A protein surface that mixes greasy and charged side chains poses a chemical problem: covering the greasy ones is favorable, but taking water from a charge is costly unless a partner replaces it. The largely helical site considered here, on a DUF2200 domain-containing protein from Lactobacillales, is such a surface.

Target: MKEEVDEIICWLTGYSQTELEYQLQKQVTFEQFFAEAPVPNPSRSLITGVVCGVRVEDIEDNLMKEIRYLDKMIDELAKGKKMEKILRS

Starting nanobody: QVQLVESGGGLVQAGDSLRLSCAASGRTSLIFRLGWFRQAPGKERERVASIMALGGSTDYADSVKGRFTISRDNAKRTLYLQMNTLKPEDTAVYYCAAADITDRYYWGQGTQVTVSS

In silico complex, binder last:
């Protein structure tokens, strides 16, 4: 579970595991975390559907959209979706 | 590290209301989810309510839906649990919890809530 969550974050942002841990140690804001992402995955736009009553593809605010991509992927992991299906290609 | 301190517990009668507070101090960066858990004597700790740190989406255990409300005040760095229509089965130690973006959990020391019939 923890390794899979880290894998999802790295897929979404382009961070390596080492870079992710460094960002956590820096105690950055969510804004800084996503702004400093080295290679935001263009396939994240394929993430659609509802999480907690919110349709991800309809979100207009950029930061909230990135957060909801992550929320949707973690929800899918918790519901037993296979990583190859979660990590859109 | 984030530190969480609960307050507001006590002894009340069935049907009463009580509001728990959880003060967060230290570094709270990348906290993804906040919540309240409870543990009655001899039972496993169970989730009561959770709230997303951004966006504010909430989720509740079936046993408390309609009676309990989770909320927070970002300016005060405080999480709340409003507990209405309390029942003896709500008697437990209530814990505040935070999870960071990597699913690492941080816990308070707990506050006792006792509901007498």

Every structure and outcome below is computed, and none has been measured. Residues are numbered sequentially along each chain, not by an antibody scheme. Mutations are in the nanobody's binding loops, CDR1 to CDR3. Each variant is built on and compared with the working design, the best so far. Initially this is the starting nanobody, which the model cannot place reliably on the target.

What does D100N do in CDR3?

Result: Predicted affinity hardly moves. An amide replaces the negative charge, but the nanobody's position stays uncertain, so no contacts can be assigned.

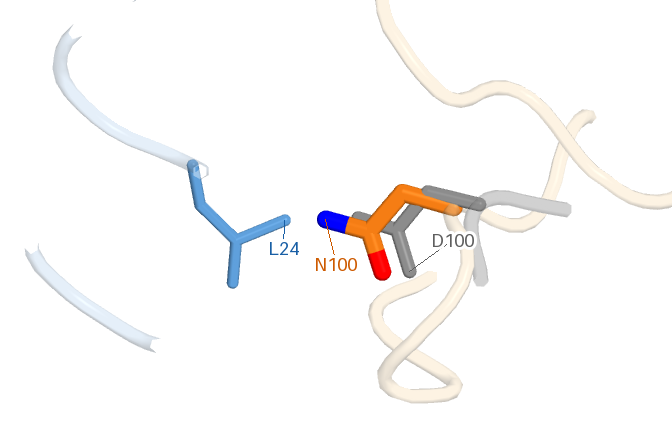
D100N near target Leu24, with the old side chain in gray, the new one in orange and target residues in blue. Each close-up shows one of several predicted models, with close polar atoms joined by dashes; a bond that most other predictions lack is treated as absent in the text.

How does S57I fare in CDR2?

Result: The variant is about as likely to bind, by the model. Trading a small hydroxyl group for a branched hydrocarbon leaves the placement unresolved.

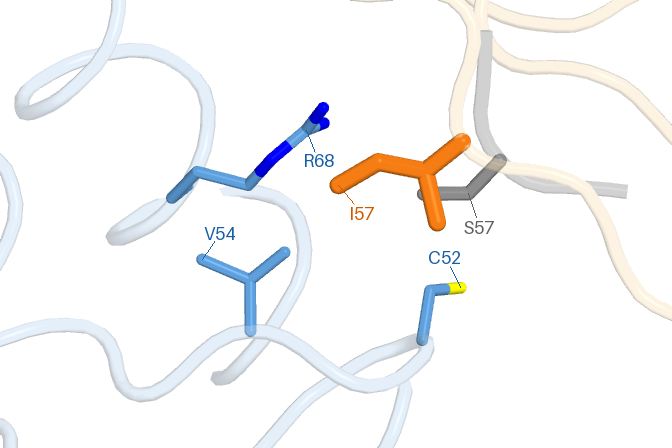
S57I with target Cys52, Val54 and Arg68.

What follows from L30W+T102H, in CDR1 and CDR3?

Result: Predicted affinity falls. Both mutations introduce larger, aromatic side chains, but no trustworthy structure shows whether either is responsible.

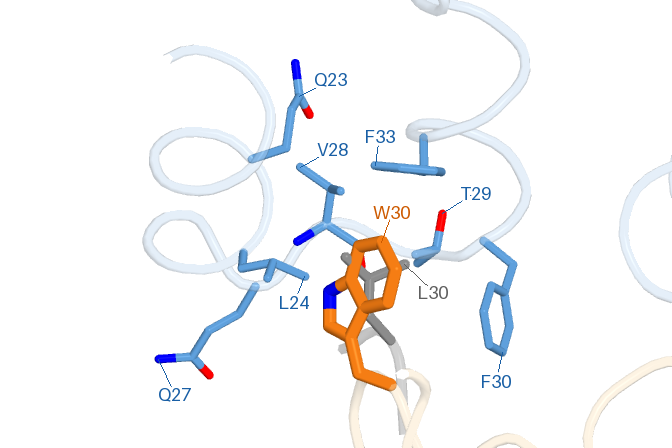
L30W with target residues including Leu24, Phe30 and Phe33.

What about L54F+T102I, in CDR2 and CDR3?

Result: The pair is predicted to leave binding much as it was. Extra hydrophobic surface on these loops yields no definite interface.

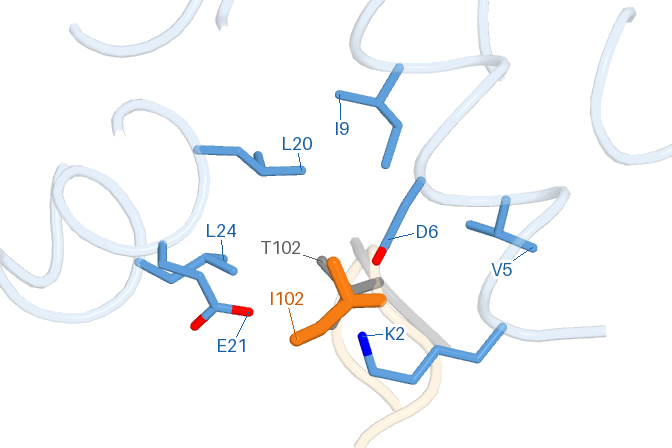
T102I with target residues including Ile9, Leu20 and Leu24.

How does L30F+G55A perform, in CDR1 and CDR2?

Result: This variant is less likely to bind, by the model. It adds a ring at one position and a methyl group at the other, with no dependable contacts to explain the decline.

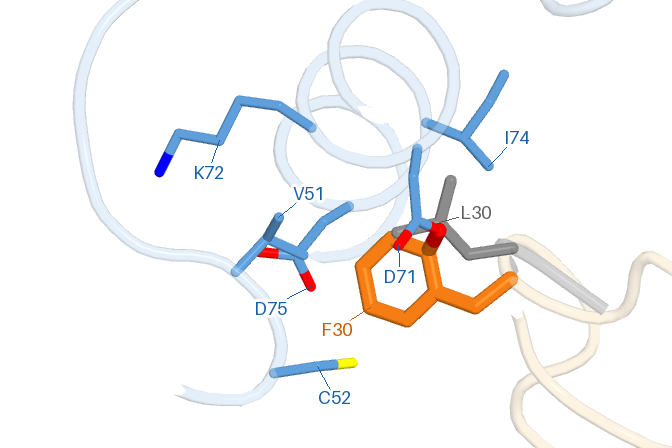
L30F near target Cys52, Asp71 and Ile74, with the old binder superposed on the new pose.

What does G55N do in CDR2?

Result: Predicted affinity holds roughly steady. A polar amide in place of flexible glycine does not settle where the nanobody sits.

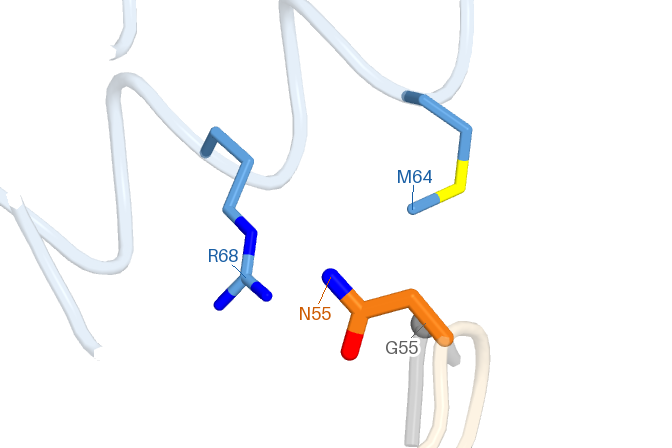
G55N with target Met64 and Arg68.

What comes of L30N+I101L, in CDR1 and CDR3?

Result: The pair is predicted to diminish binding. One hydrophobic side chain turns polar and another changes its branching, but the uncertain structure cannot tell us which matters.

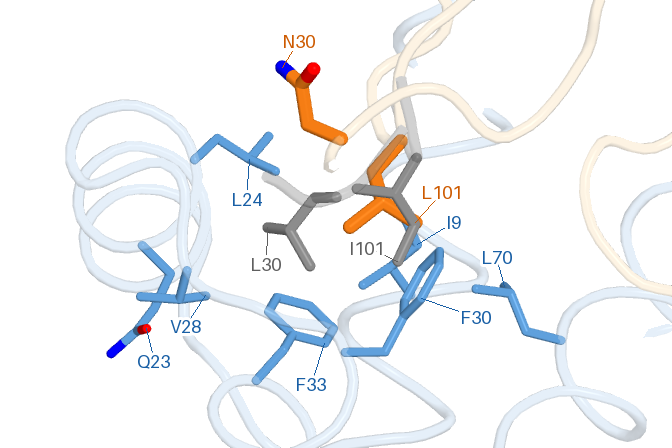
L30N+I101L with target residues including Leu24, Phe30, Phe33 and Leu70.

How does F32L fare in CDR1?

Result: There is little change in predicted affinity. The model can now place the nanobody, with its Leu32 against target Phe30, but a defined contact is not itself a gain, and the mutation is not kept.

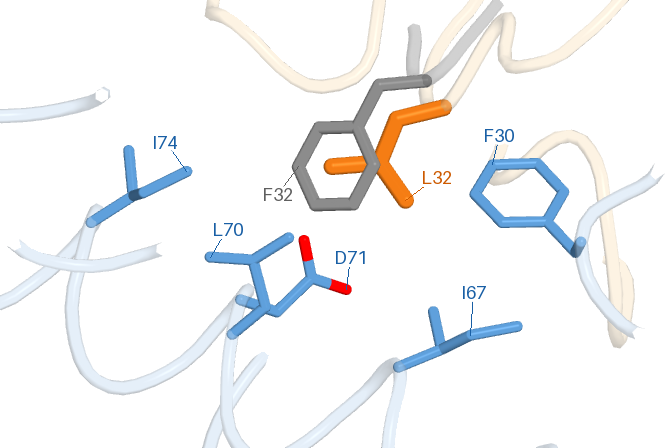
F32L with target residues including Phe30, Ile67 and Asp71.

What about R27G+I101L, in CDR1 and CDR3?

Result: Predicted affinity falls. A long, positive side chain disappears and an isoleucine becomes leucine, again without a reliable interface to interpret. The starting nanobody remains the working design.

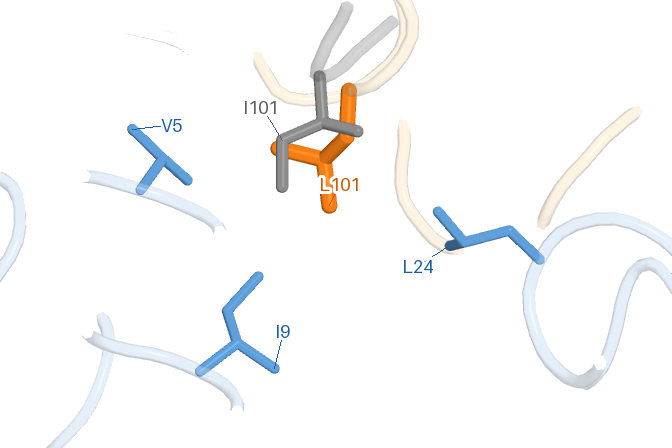
I101L near target Val5, Ile9 and Leu24, with the old binder superposed on the new pose.

What follows from F32K+G55Y, in CDR1 and CDR2?

Result: Predicted affinity rises, and this becomes the working design. Where no contacts could be assigned before, nanobody Lys32 forms a salt bridge with target Asp71. Nanobody Tyr55 lies against target Met64 and hydrogen-bonds to that residue's backbone and to target Asp61. Lysine supplies a complementary charge, and tyrosine offers both a ring and a hydroxyl. Either or both may explain the gain.

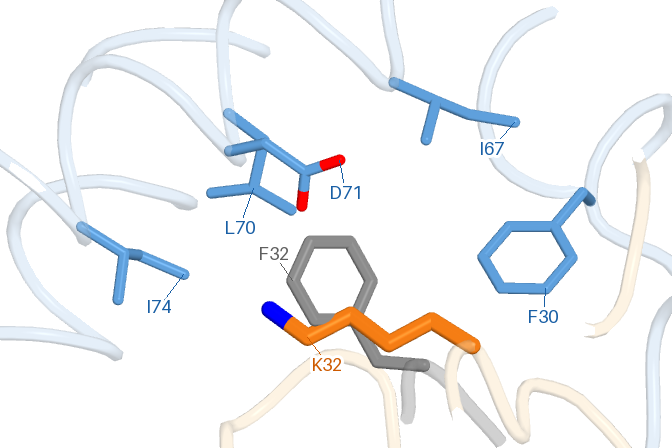
F32K with target residues including Phe30, Ile67 and Asp71.

What does M52E do in CDR2?

Result: The mutation is predicted to boost binding greatly and joins the working design. Nanobody Met52 only grazed target Arg68 and Asp71, whereas Glu52 forms a salt bridge with Arg68. That pairing appears to outweigh the nearby negative charge of Asp71. Its neighbors adjust too: nanobody Leu54 shifts from target Leu63 to Phe30, and nanobody Tyr55 gains contact with target Arg68.

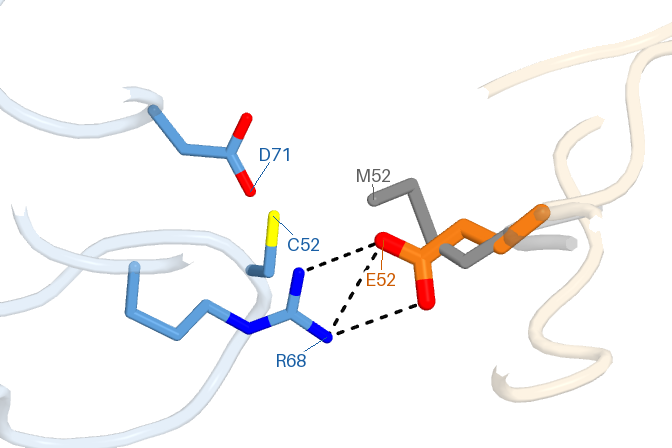
M52E with target Cys52, Arg68 and Asp71.

How does E52I fare at the same position?

Result: Predicted affinity falls sharply. Nanobody Ile52 loses the salt bridge and makes no lasting target contact. Nanobody Leu54 also leaves target Phe30, and nanobody Tyr55 leaves target Ile67. With methionine and isoleucine both well behind glutamate, the likely preference is for a charge that complements target Arg68. Glu52 stays.

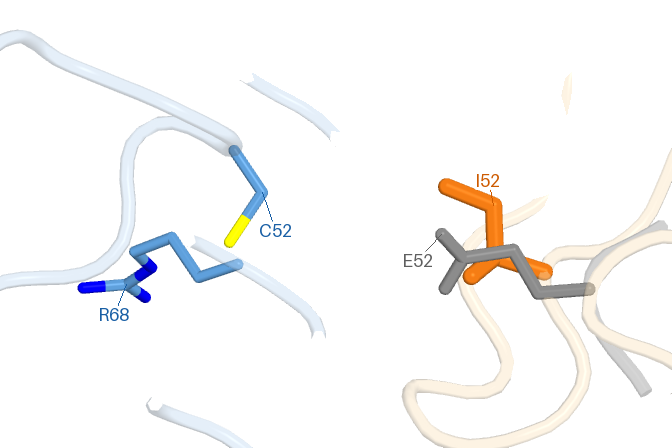
E52I with target Cys52 and Arg68.

What comes of R27Y+L30V in CDR1?

Result: The variant is far less likely to bind, by the model, and its placement becomes uncertain. In the working design, nanobody Arg27 touches target Gln27 and hydrogen-bonds to the backbone of target Gln25, while nanobody Leu30 nestles among target Leu24, Val28, Phe30 and Phe33. Valine may be too short for that cluster, though the tyrosine could also be responsible.

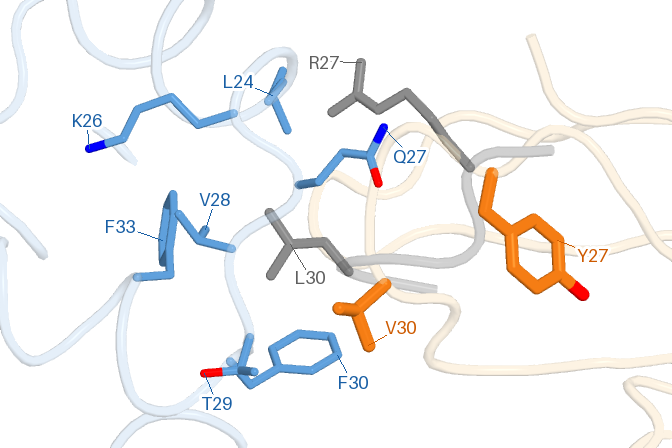
R27Y+L30V with target residues including Leu24, Gln27 and Phe30, the variant superposed on the earlier design's pose.

What does L30W do by itself in CDR1?

Result: Predicted affinity falls steeply. Leucine's fit in the target's hydrophobic cluster gives way to no reliable placement at all, perhaps because tryptophan is too bulky. Every variant replacing nanobody Leu30 has fared worse, suggesting that size and shape matter along with greasiness, although only this one isolates the position.

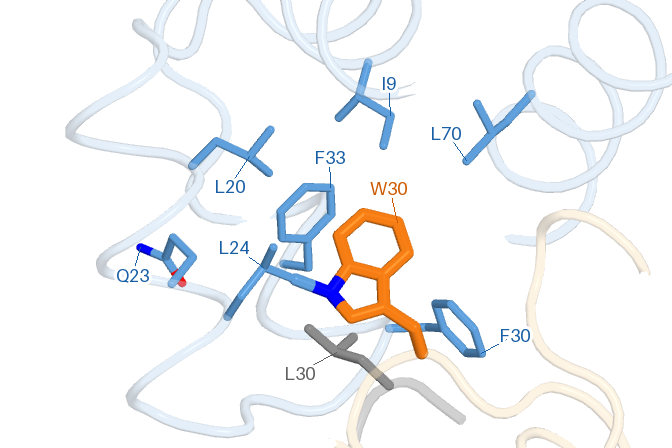
L30W with target residues including Leu24, Phe30 and Phe33.

How does T102H perform by itself in CDR3?

Result: It is predicted to diminish binding greatly. Nanobody Thr102 rests against target Ile9 and Leu24, but the variant binds in a different modelled pose, with His102 touching and hydrogen-bonding to target Glu19. A larger, polar ring may fit poorly against the original hydrophobic patch, and the new hydrogen bond does not appear to compensate. Thr102 stays.

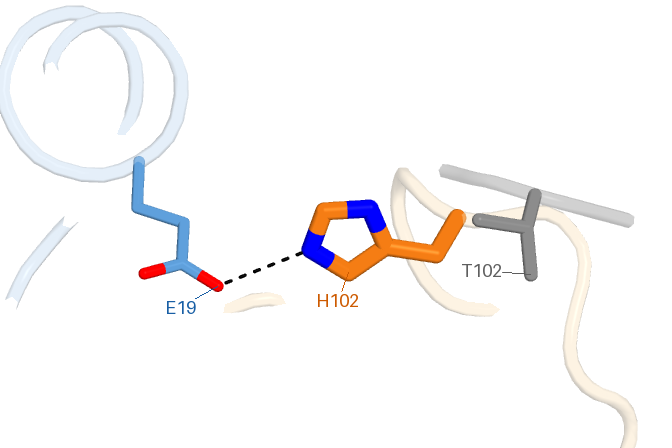
T102H near target Glu19, with the old binder superposed on the new pose.

What follows from R27S+D103L, in CDR1 and CDR3?

Result: Predicted affinity rises, and both mutations enter the working design. Nanobody Ser27 keeps contact with target Gln27 but lacks arginine's hydrogen bond to the backbone of target Gln25. Nanobody Asp103 only brushed target Val5 and Ile74, whereas Leu103 packs against both. Nanobody Lys32 also gains contact with target Phe30. Replacing a charge with a hydrocarbon beside two greasy residues is a plausible source of the gain, but neither mutation is tested alone.

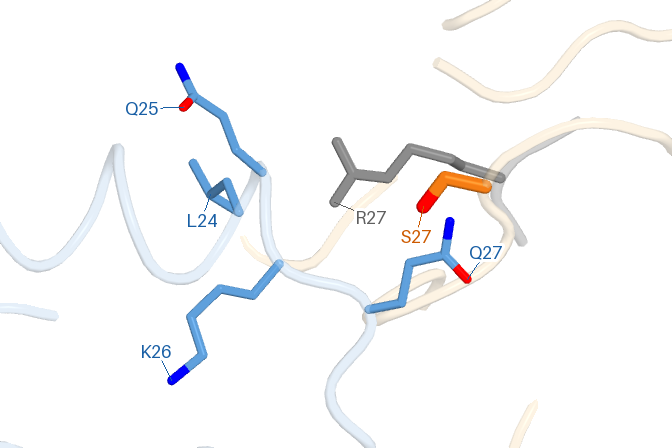
R27S with target Leu24, Gln25, Lys26 and Gln27.

The best design overall carries R27S+F32K+M52E+G55Y+D103L. It has a confidently predicted interface and is far more likely to bind than the starting nanobody, by the model.

Final nanobody: QVQLVESGGGLVQAGDSLRLSCAASGSTSLIKRLGWFRQAPGKERERVASIEALYGSTDYADSVKGRFTISRDNAKRTLYLQMNTLKPEDTAVYYCAAADITLRYYWGQGTQVTVSS

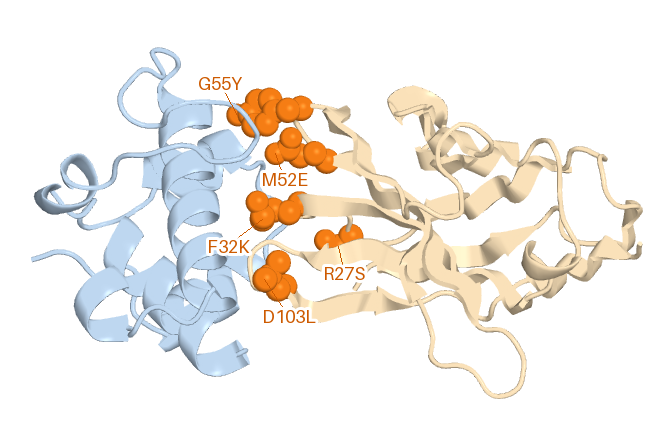
The final complex, with the target in pale blue, the nanobody in pale orange and side chains that differ from the start as orange spheres.

For this target, the predictions favor modestly sized side chains over its hydrophobic surface. Nanobody Leu30 meets target Leu24, Val28, Phe30 and Phe33, and nanobody Leu54 and Ile101 also converge on target Phe30. Nanobody Thr102 covers target Ile9, Leu20 and Leu24, while nanobody Leu103 covers target Val5 and Ile74. Nanobody Tyr55 lays its ring against target Met64, Ile67 and Arg68 and hydrogen-bonds to the Met64 backbone.

Around that surface, they favor complementary charges. The clearest case is an acid at nanobody position 52, facing target Arg68. Nanobody Lys32 pairs with target Asp71, and nanobody Arg104, never varied, pairs with target Asp6 and Glu21 despite the nearby target Lys2. At nanobody position 27, a small serine is tolerated, at least alongside Leu103.

The predictions argue against a hydrophobic residue at nanobody position 52, histidine at 102, and replacing leucine at 30, particularly with tryptophan.